Scientist: The surface to cover is a helical face of rubrerythrin, from an unclassified Phycisphaerae bacterium, together with an adjoining loop. The candidate is a 65-residue minibinder.

The target sequence is: MQTNNSQAGSADLPETVPPPTDESPGHGPDKLLAIGAYGETVAAYRYLVLSEKASREDHRRTFADMADEEQGHKQRLQKLLAELYPQADFVLAPEDKELVVTGPRVIDVRDDASIGEAMRMILDTERKTAAFYAEHARHMPTAALRALFKELAEEGAEHHQRLREIARETGLPDS

The starting binder is: MKIIEKAKEFFEDIIRDFDSDDPEEVLEMLKELLTIALKSNSRSDSAGPIAPDFLKLLFEFRSRR

Predicted complex (target, then binder):
Amino acid sequence: MQTNNSQAGSADLPETVPPPTDESPGHGPDKLLAIGAYGETVAAYRYLVLSEKASREDHRRTFADMADEEQGHKQRLQKLLAELYPQADFVLAPEDKELVVTGPRVIDVRDDASIGEAMRMILDTERKTAAFYAEHARHMPTAALRALFKELAEEGAEHHQRLREIARETGLPDS
Amino acid sequence: MKIIEKAKEFFEDIIRDFDSDDPEEVLEMLKELLTIALKSNSRSDSAGPIAPDFLKLLFEFRSRR
């Protein structure tokens, strides 16, 4: 082959090394799936807590539905990770987790002021996860994985809107 | 039942997937899930203690540190 640049950098091992894993946050599609699954697990947990603590029955039901939806998203991502990258062996760094989560994983929902803060945190988290999926969809190697990330970005936007409606119905200040 | 089953699934997911997180924060999440499961069980008057299953998982998490 022609490329003299790789010749200079390949003194140790055969050129079986793929391009550096820096084409997305230093990691390939296996890590992007894991980051998404991590964020979905946090989201599902937070919605489950809200489903038990919200004062209105219709809001509790909506949060329970959202917890189910996020758990389903997590399960899809984890299944694909295990099927497509069974040899993946990594630990997410704190900066990876910050791509899909805002604030402490534990949410404090004890009174109206604390539920308002929890809602703001979750709204920001939904915005982050939607942006994460939209940003990285083009980095996924197959049309099916790209479509999945686009779908999850759209679901995140939908969840964000449902949360805003609940916040409005609860009379919670957004700012 | 449905909430209890969800709480158990989330408990297992958190133990499995949050290995590198701050263990004290993970413990707080797990305690909250246990509280949710216990409250749901009490309200439904449903069968059986659920705490042993959750305590076993919690012990396994703490032993990993």

How do they meet?

Colleague: The binder's first two helices lie over a largely nonpolar strip of the target, including Tyr38, Ala44, Tyr45 and Leu48, with charged and polar residues around it. All structures and outcomes here are computed, not measured. Each trial is compared with the parent sequence, meaning the best design so far.

Scientist: Would ordering leucine in place of the binder's Glu25 give me a better binder?

Colleague: No, a worse one is predicted. Glu25, in the second helix, rests against the target's Pro104 and Arg105 and hydrogen-bonds to the Arg105 backbone. The variant cannot be placed reliably on the target. Leucine's side chain forms no hydrogen bonds, so it may forfeit an anchor to this loop.

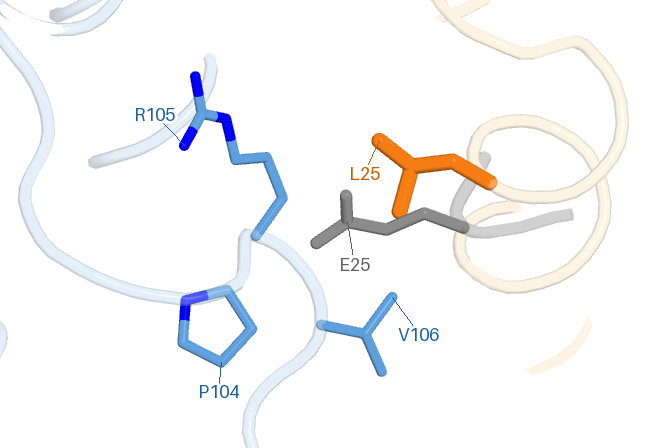
Leucine in place of Glu25 near Pro104, Arg105 and Val106, with the old side chain gray, the new one orange and target residues blue. Here and below, any dashes link polar atoms that lie close in one sampled model; only those that persist from model to model count as bonds in the text.

Scientist: Give me a call on leucine in place of Lys6 with glutamine in place of Met29: keep, cut, or indifferent?

Colleague: Cut; predicted binding worsens. Lys6, in the first helix, touches the target's Leu48 and forms a salt bridge with Asp68. Met29, in the second, lies against the target's Tyr45, Arg105 and Val106. The variant's position is uncertain, and either the lost charge or the lost nonpolar surface could be responsible.

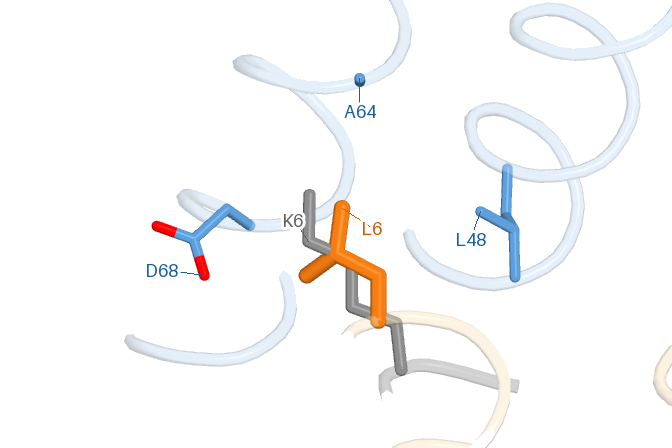
Leucine in place of Lys6, near the target's Leu48, Ala64 and Asp68.

Scientist: With tyrosine in place of Glu25 and threonine in place of Glu32, does it bind less well than the parent sequence?

Colleague: Yes, less well in the prediction, again without a dependable placement. Besides changing the loop contact, this removes a second-helix glutamate that touches the target's Tyr45 and pairs with Lys53. Losing Glu25 may be enough to explain it, but the substitutions aren't separated.

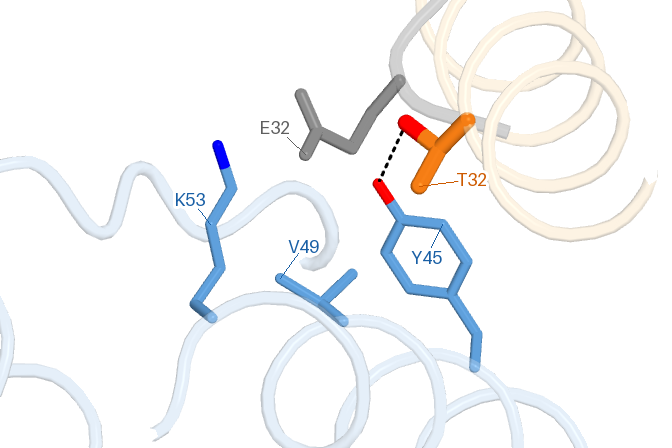
Threonine in place of Glu32, near the target's Tyr45, Val49 and Lys53.

Scientist: Would phenylalanine in place of Lys2 give me a better binder?

Colleague: No, an equivalent one is expected. Lys2, in the binder's opening loop, only grazes the target's Asp68, while the ring lies against it. The binder's Lys39 gains a salt bridge to the target's Glu52, and its Ile3 loses contact with the target's Leu48, to no net effect.

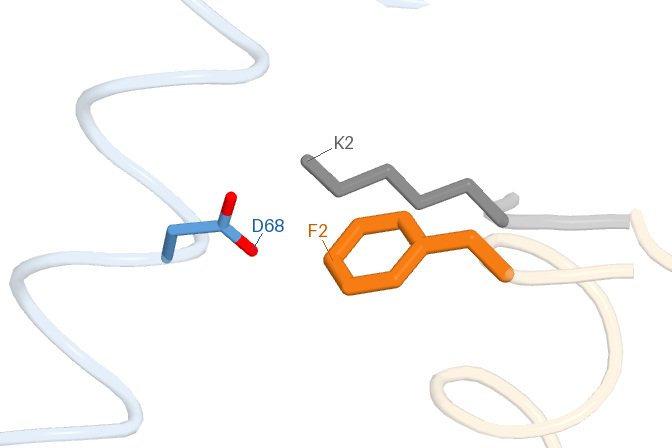
Phenylalanine in place of Lys2, beside the target's Asp68.

Scientist: What's your call on proline in place of Lys2 with asparagine in place of Asp13?

Colleague: Indifferent; computed binding is flat. Proline makes no lasting contact. Asp13, in the first helix, hydrogen-bonds to the target's Gln71 and pairs with Lys74. Asparagine keeps the hydrogen bond and still touches Lys74, suggesting that the charge is dispensable.

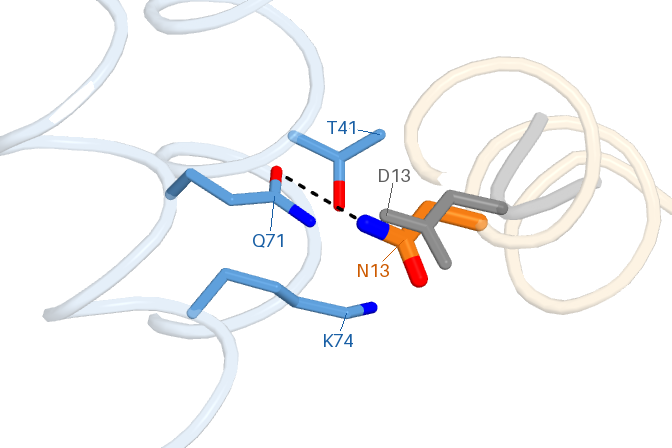
Asparagine in place of Asp13, near the target's Thr41, Gln71 and Lys74.

Scientist: Does alanine in place of Glu9 weaken binding?

Colleague: No, it is predicted to bind just as well. This first-helix glutamate only brushes the target's Gln71 and Gln75, so there seems little to lose when alanine falls short of them.

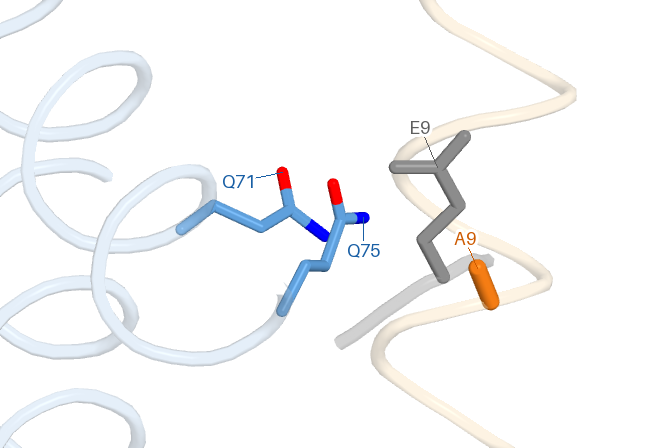
Alanine in place of Glu9, near the target's Gln71 and Gln75.

Scientist: Would I get a better binder by ordering threonine in place of Asp13?

Colleague: No, the modelled binder is equivalent. Threonine trades aspartate's links to the target's Gln71 and Lys74 for a hydrogen bond to Lys74. The binder's Asp17 also gives up its salt bridge to that lysine and hydrogen-bonds to the target's Gln78. These polar partners appear interchangeable.

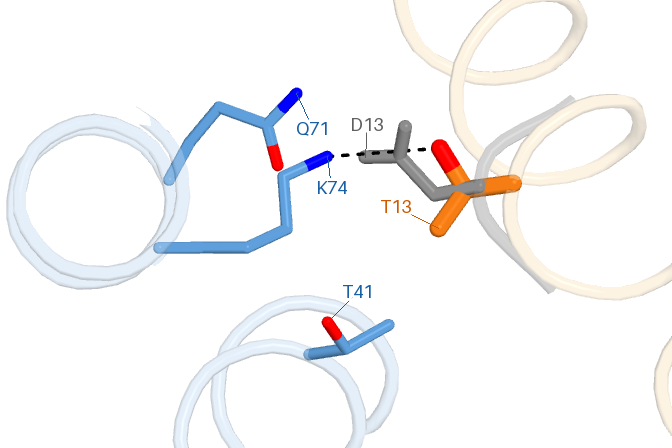
Threonine in place of Asp13, near the target's Thr41, Gln71 and Lys74.

Scientist: Keep, cut, or indifferent on leucine in place of Phe10?

Colleague: Keep; predicted binding improves greatly. Phe10, in the first helix, sits against the target's Ala44, Tyr45, Leu48 and Gln71. Leucine retains these except Tyr45. The binder's Asp13 settles against the target's Lys74, while its Ile3 leaves the target's Leu48. The contacts alone don't explain so large a gain; perhaps a smaller, flexible nonpolar side chain seats more comfortably than a rigid ring. This becomes the parent sequence.

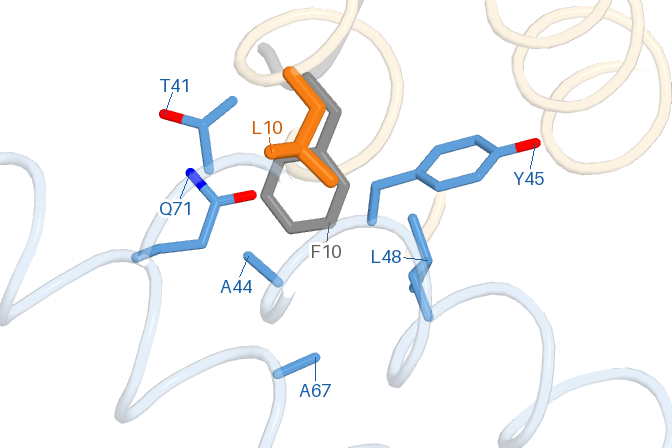
Leucine in place of Phe10, among the target's Ala44, Tyr45, Leu48 and Gln71.

Scientist: Does that design bind less well with histidine in place of Glu9?

Colleague: No, just as well by prediction. In the new parent sequence, Glu9 hydrogen-bonds to the target's Gln71 and Gln75 and forms a salt bridge with Lys74. Histidine merely skims the glutamines. Those bonds may be worth little because water competes for the same groups.

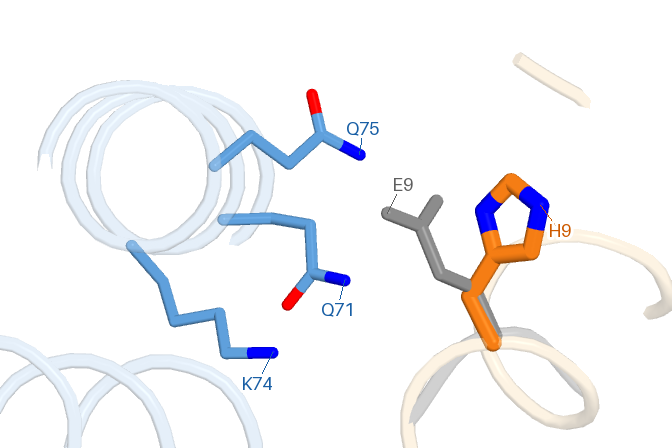
Histidine in place of Glu9, near the target's Gln71, Lys74 and Gln75.

Scientist: Would ordering isoleucine in place of Phe18 get me something better?

Colleague: No, a worse binder is expected. Phe18, at the end of the first helix, covers the target's Tyr38, Thr41 and Val42. Isoleucine reaches only Tyr38, and the binder's Asp21 loses its contact and hydrogen bond with that tyrosine. Branching close to the backbone may leave isoleucine poorly shaped for this patch.

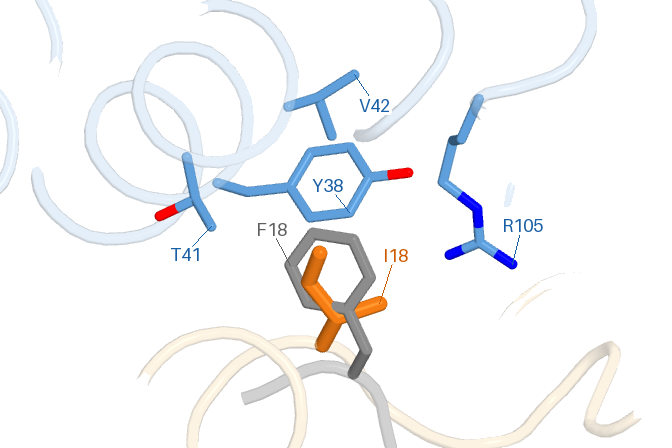
Isoleucine in place of Phe18, near the target's Tyr38, Thr41, Val42 and Arg105.

Scientist: Give me a call on leucine in place of Phe18 with phenylalanine in place of Glu32.

Colleague: Indifferent; modelled binding is level. Leu18 keeps the target's Tyr38 and Val42 and exchanges Thr41 for Arg105. Phe32 gives up the salt bridge to the target's Lys53 but spreads across Tyr45, Leu48, Val49 and Glu52. Gains and losses may cancel, or both substitutions may be neutral.

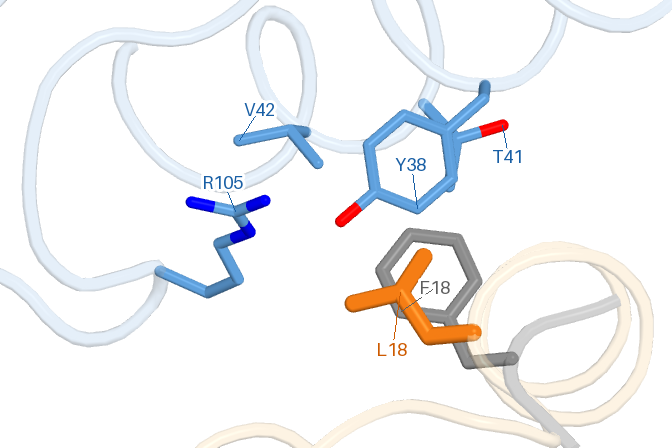
Leucine in place of Phe18, near the target's Tyr38, Thr41, Val42 and Arg105.

Scientist: Is binding weaker with aspartate in place of Glu9?

Colleague: No, it is computed to be about the same. The shorter acid keeps the hydrogen bonds to the target's Gln71 and Gln75 and the salt bridge to Lys74. With alanine and histidine also tolerated, this position looks permissive.

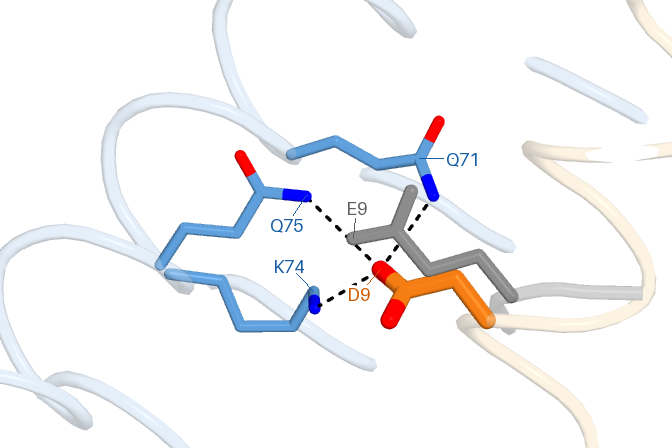
Aspartate in place of Glu9, near the target's Gln71, Lys74 and Gln75.

Scientist: Would tryptophan in place of Arg16 with leucine in place of Phe18 give me a better binder?

Colleague: No, the prediction is a worse one. Arg16, in the first helix, sits near the target's Lys74, another positive charge. Tryptophan removes that potential repulsion but finds no stable partner, and here Leu18 touches only the target's Tyr38. The binder's Ser20 and Asp21, in the loop that follows, lose hydrogen bonds to the target's Lys97 and Tyr38, respectively. That loosening may be the cost, though neither substitution is isolated.

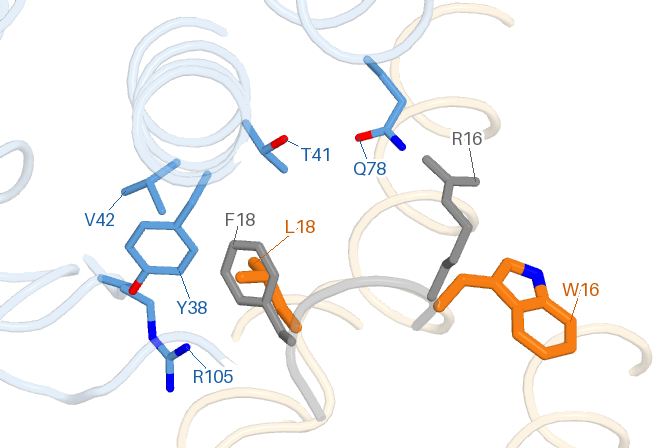
Leucine in place of Phe18 and tryptophan in place of Arg16, near the target's Tyr38, Val42, Gln78 and Arg105.

Scientist: What about histidine in place of Lys6 with glutamine in place of Leu10: keep, cut, or indifferent?

Colleague: Cut; expected binding worsens. His6 still touches the target's Leu48 and Asp68 but lacks the salt bridge. Gln10 hydrogen-bonds to the backbone of the target's Ala44 and Tyr45 while losing Leu48 and Gln71. The hydrogen bonds from the binder's Ser20 and Asp21 disappear again. Burying an amide in a nonpolar site may cost more than it repays, but the missing charge could also contribute.

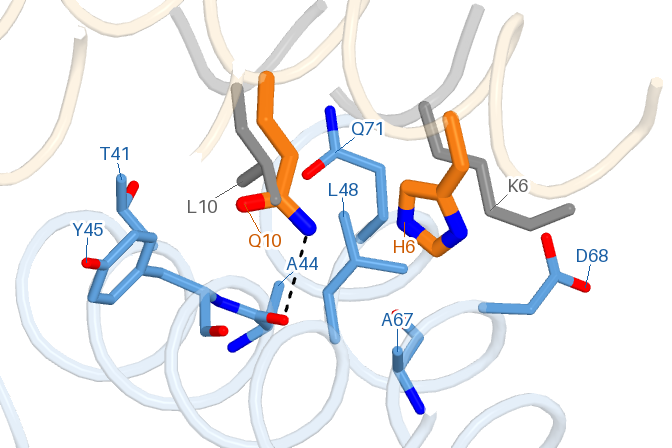
Glutamine in place of Leu10 and histidine in place of Lys6, near the target's Ala44, Tyr45, Leu48 and Asp68.

Scientist: With histidine in place of Leu10 and tyrosine in place of Asp17, does it bind less well than the parent sequence?

Colleague: Yes, far less well in the prediction. His10 keeps the target's Ala44 and Leu48 but loses Gln71. Tyr17, in the first helix, preserves aspartate's hydrogen bond to the target's Gln78 and also leans on Phe90. The binder's Lys6 comes away from the target's Leu48 and Asp68. A polar ring at position 10 or extra bulk at 17 might unseat the helix.

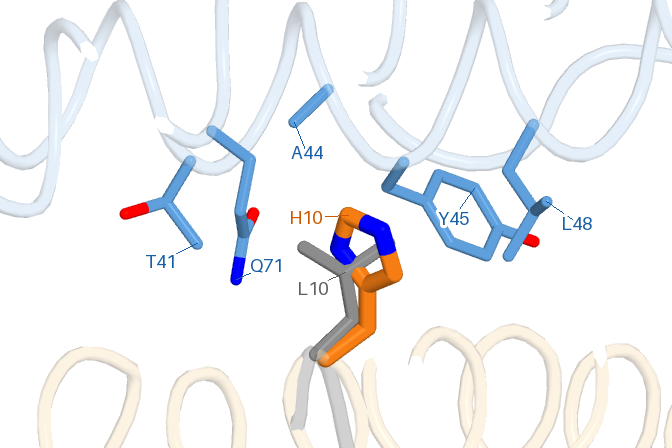
Histidine in place of Leu10, among the target's Ala44, Tyr45, Leu48 and Gln71.

Scientist: Would ordering isoleucine in place of Ala7 with leucine in place of Phe18 give me a better binder?

Colleague: Yes, a better one is predicted. Ile7, in the first helix, only grazes the target's Leu48, as alanine does. Leu18 meets the target's Tyr38, Val42 and Arg105, and the binder's Leu10 and Ile14 gain contact with the target's Tyr45. Much the same happens when Leu18 accompanies Phe32, without benefit, so contacts don't explain the gain. Ile7 might firm up the binder's own core, but neither substitution is tested alone. Both pass into the parent sequence.

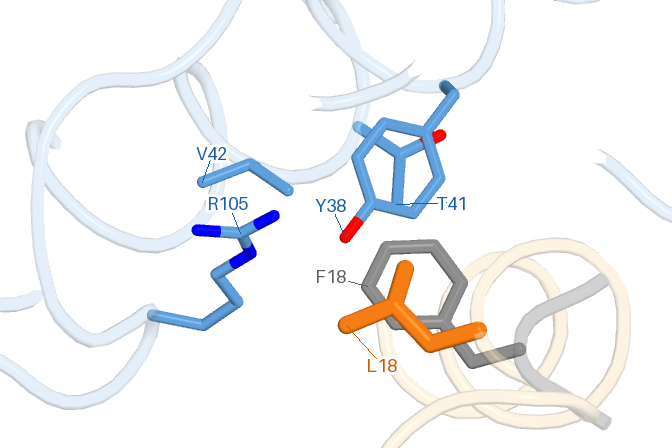
Leucine in place of Phe18, beside the target's Tyr38, Thr41, Val42 and Arg105.

Scientist: And your call on arginine in place of Ile3 with glutamate in place of Asp21?

Colleague: Cut; computed binding worsens. Ile3, in the first helix, hardly reaches the target's Leu48, whereas arginine hydrogen-bonds to Ser51 and pairs with Glu52. Glu21 keeps aspartate's salt bridges to the target's Lys97 and Arg105 but loses Tyr38. The longer acid may fit poorly there, though the arginine could share the blame.

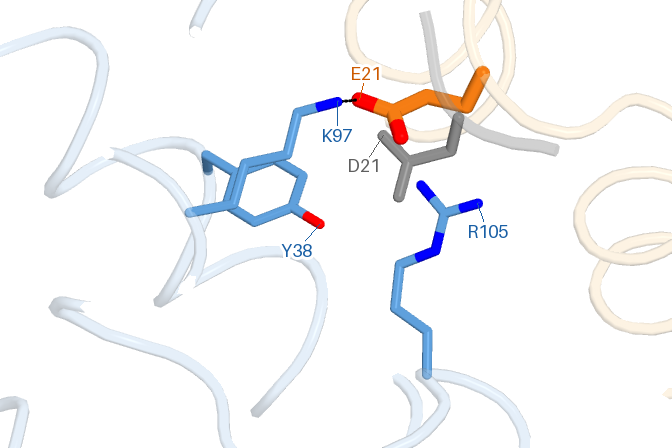
Glutamate in place of Asp21, near the target's Tyr38, Lys97 and Arg105.

Scientist: Which design comes out best overall?

Colleague: The one combining Ile7, Leu10 and Leu18. It is predicted to bind far better than the starting design, with a confidently modelled interface.

Its sequence is: MKIIEKIKELFEDIIRDLDSDDPEEVLEMLKELLTIALKSNSRSDSAGPIAPDFLKLLFEFRSRR

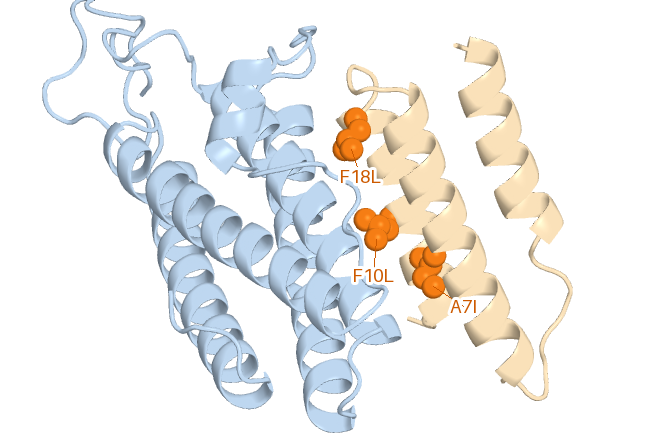
The final complex, with the target pale blue, the binder pale orange and side chains that differ from the start as orange spheres.

Scientist: So what does this target want from a binder?

Colleague: The predictions favor nonpolar side chains over the target's Ala44, Tyr45 and Leu48, above all leucine at binder position 10. Binder residues Ile14, Met29 and Leu33 also cover the target's Tyr45, and Ile36 meets its Val49, though none is varied alone. Position 18 appears to need enough reach for the target's Tyr38 and Val42, from phenylalanine or from leucine, which does best alongside Ile7.

Around that center, they favor retaining the binder's Glu25 against the target's Arg105 backbone and, less certainly, Asp21 against Tyr38 and Lys6 against Asp68. Binder positions 2, 9 and 13 tolerate the changes tried, and extra salt bridges guarantee nothing. The predictions argue against isoleucine at 18, against leucine or tyrosine at 25 and, from paired substitutions only, against polar side chains at 10.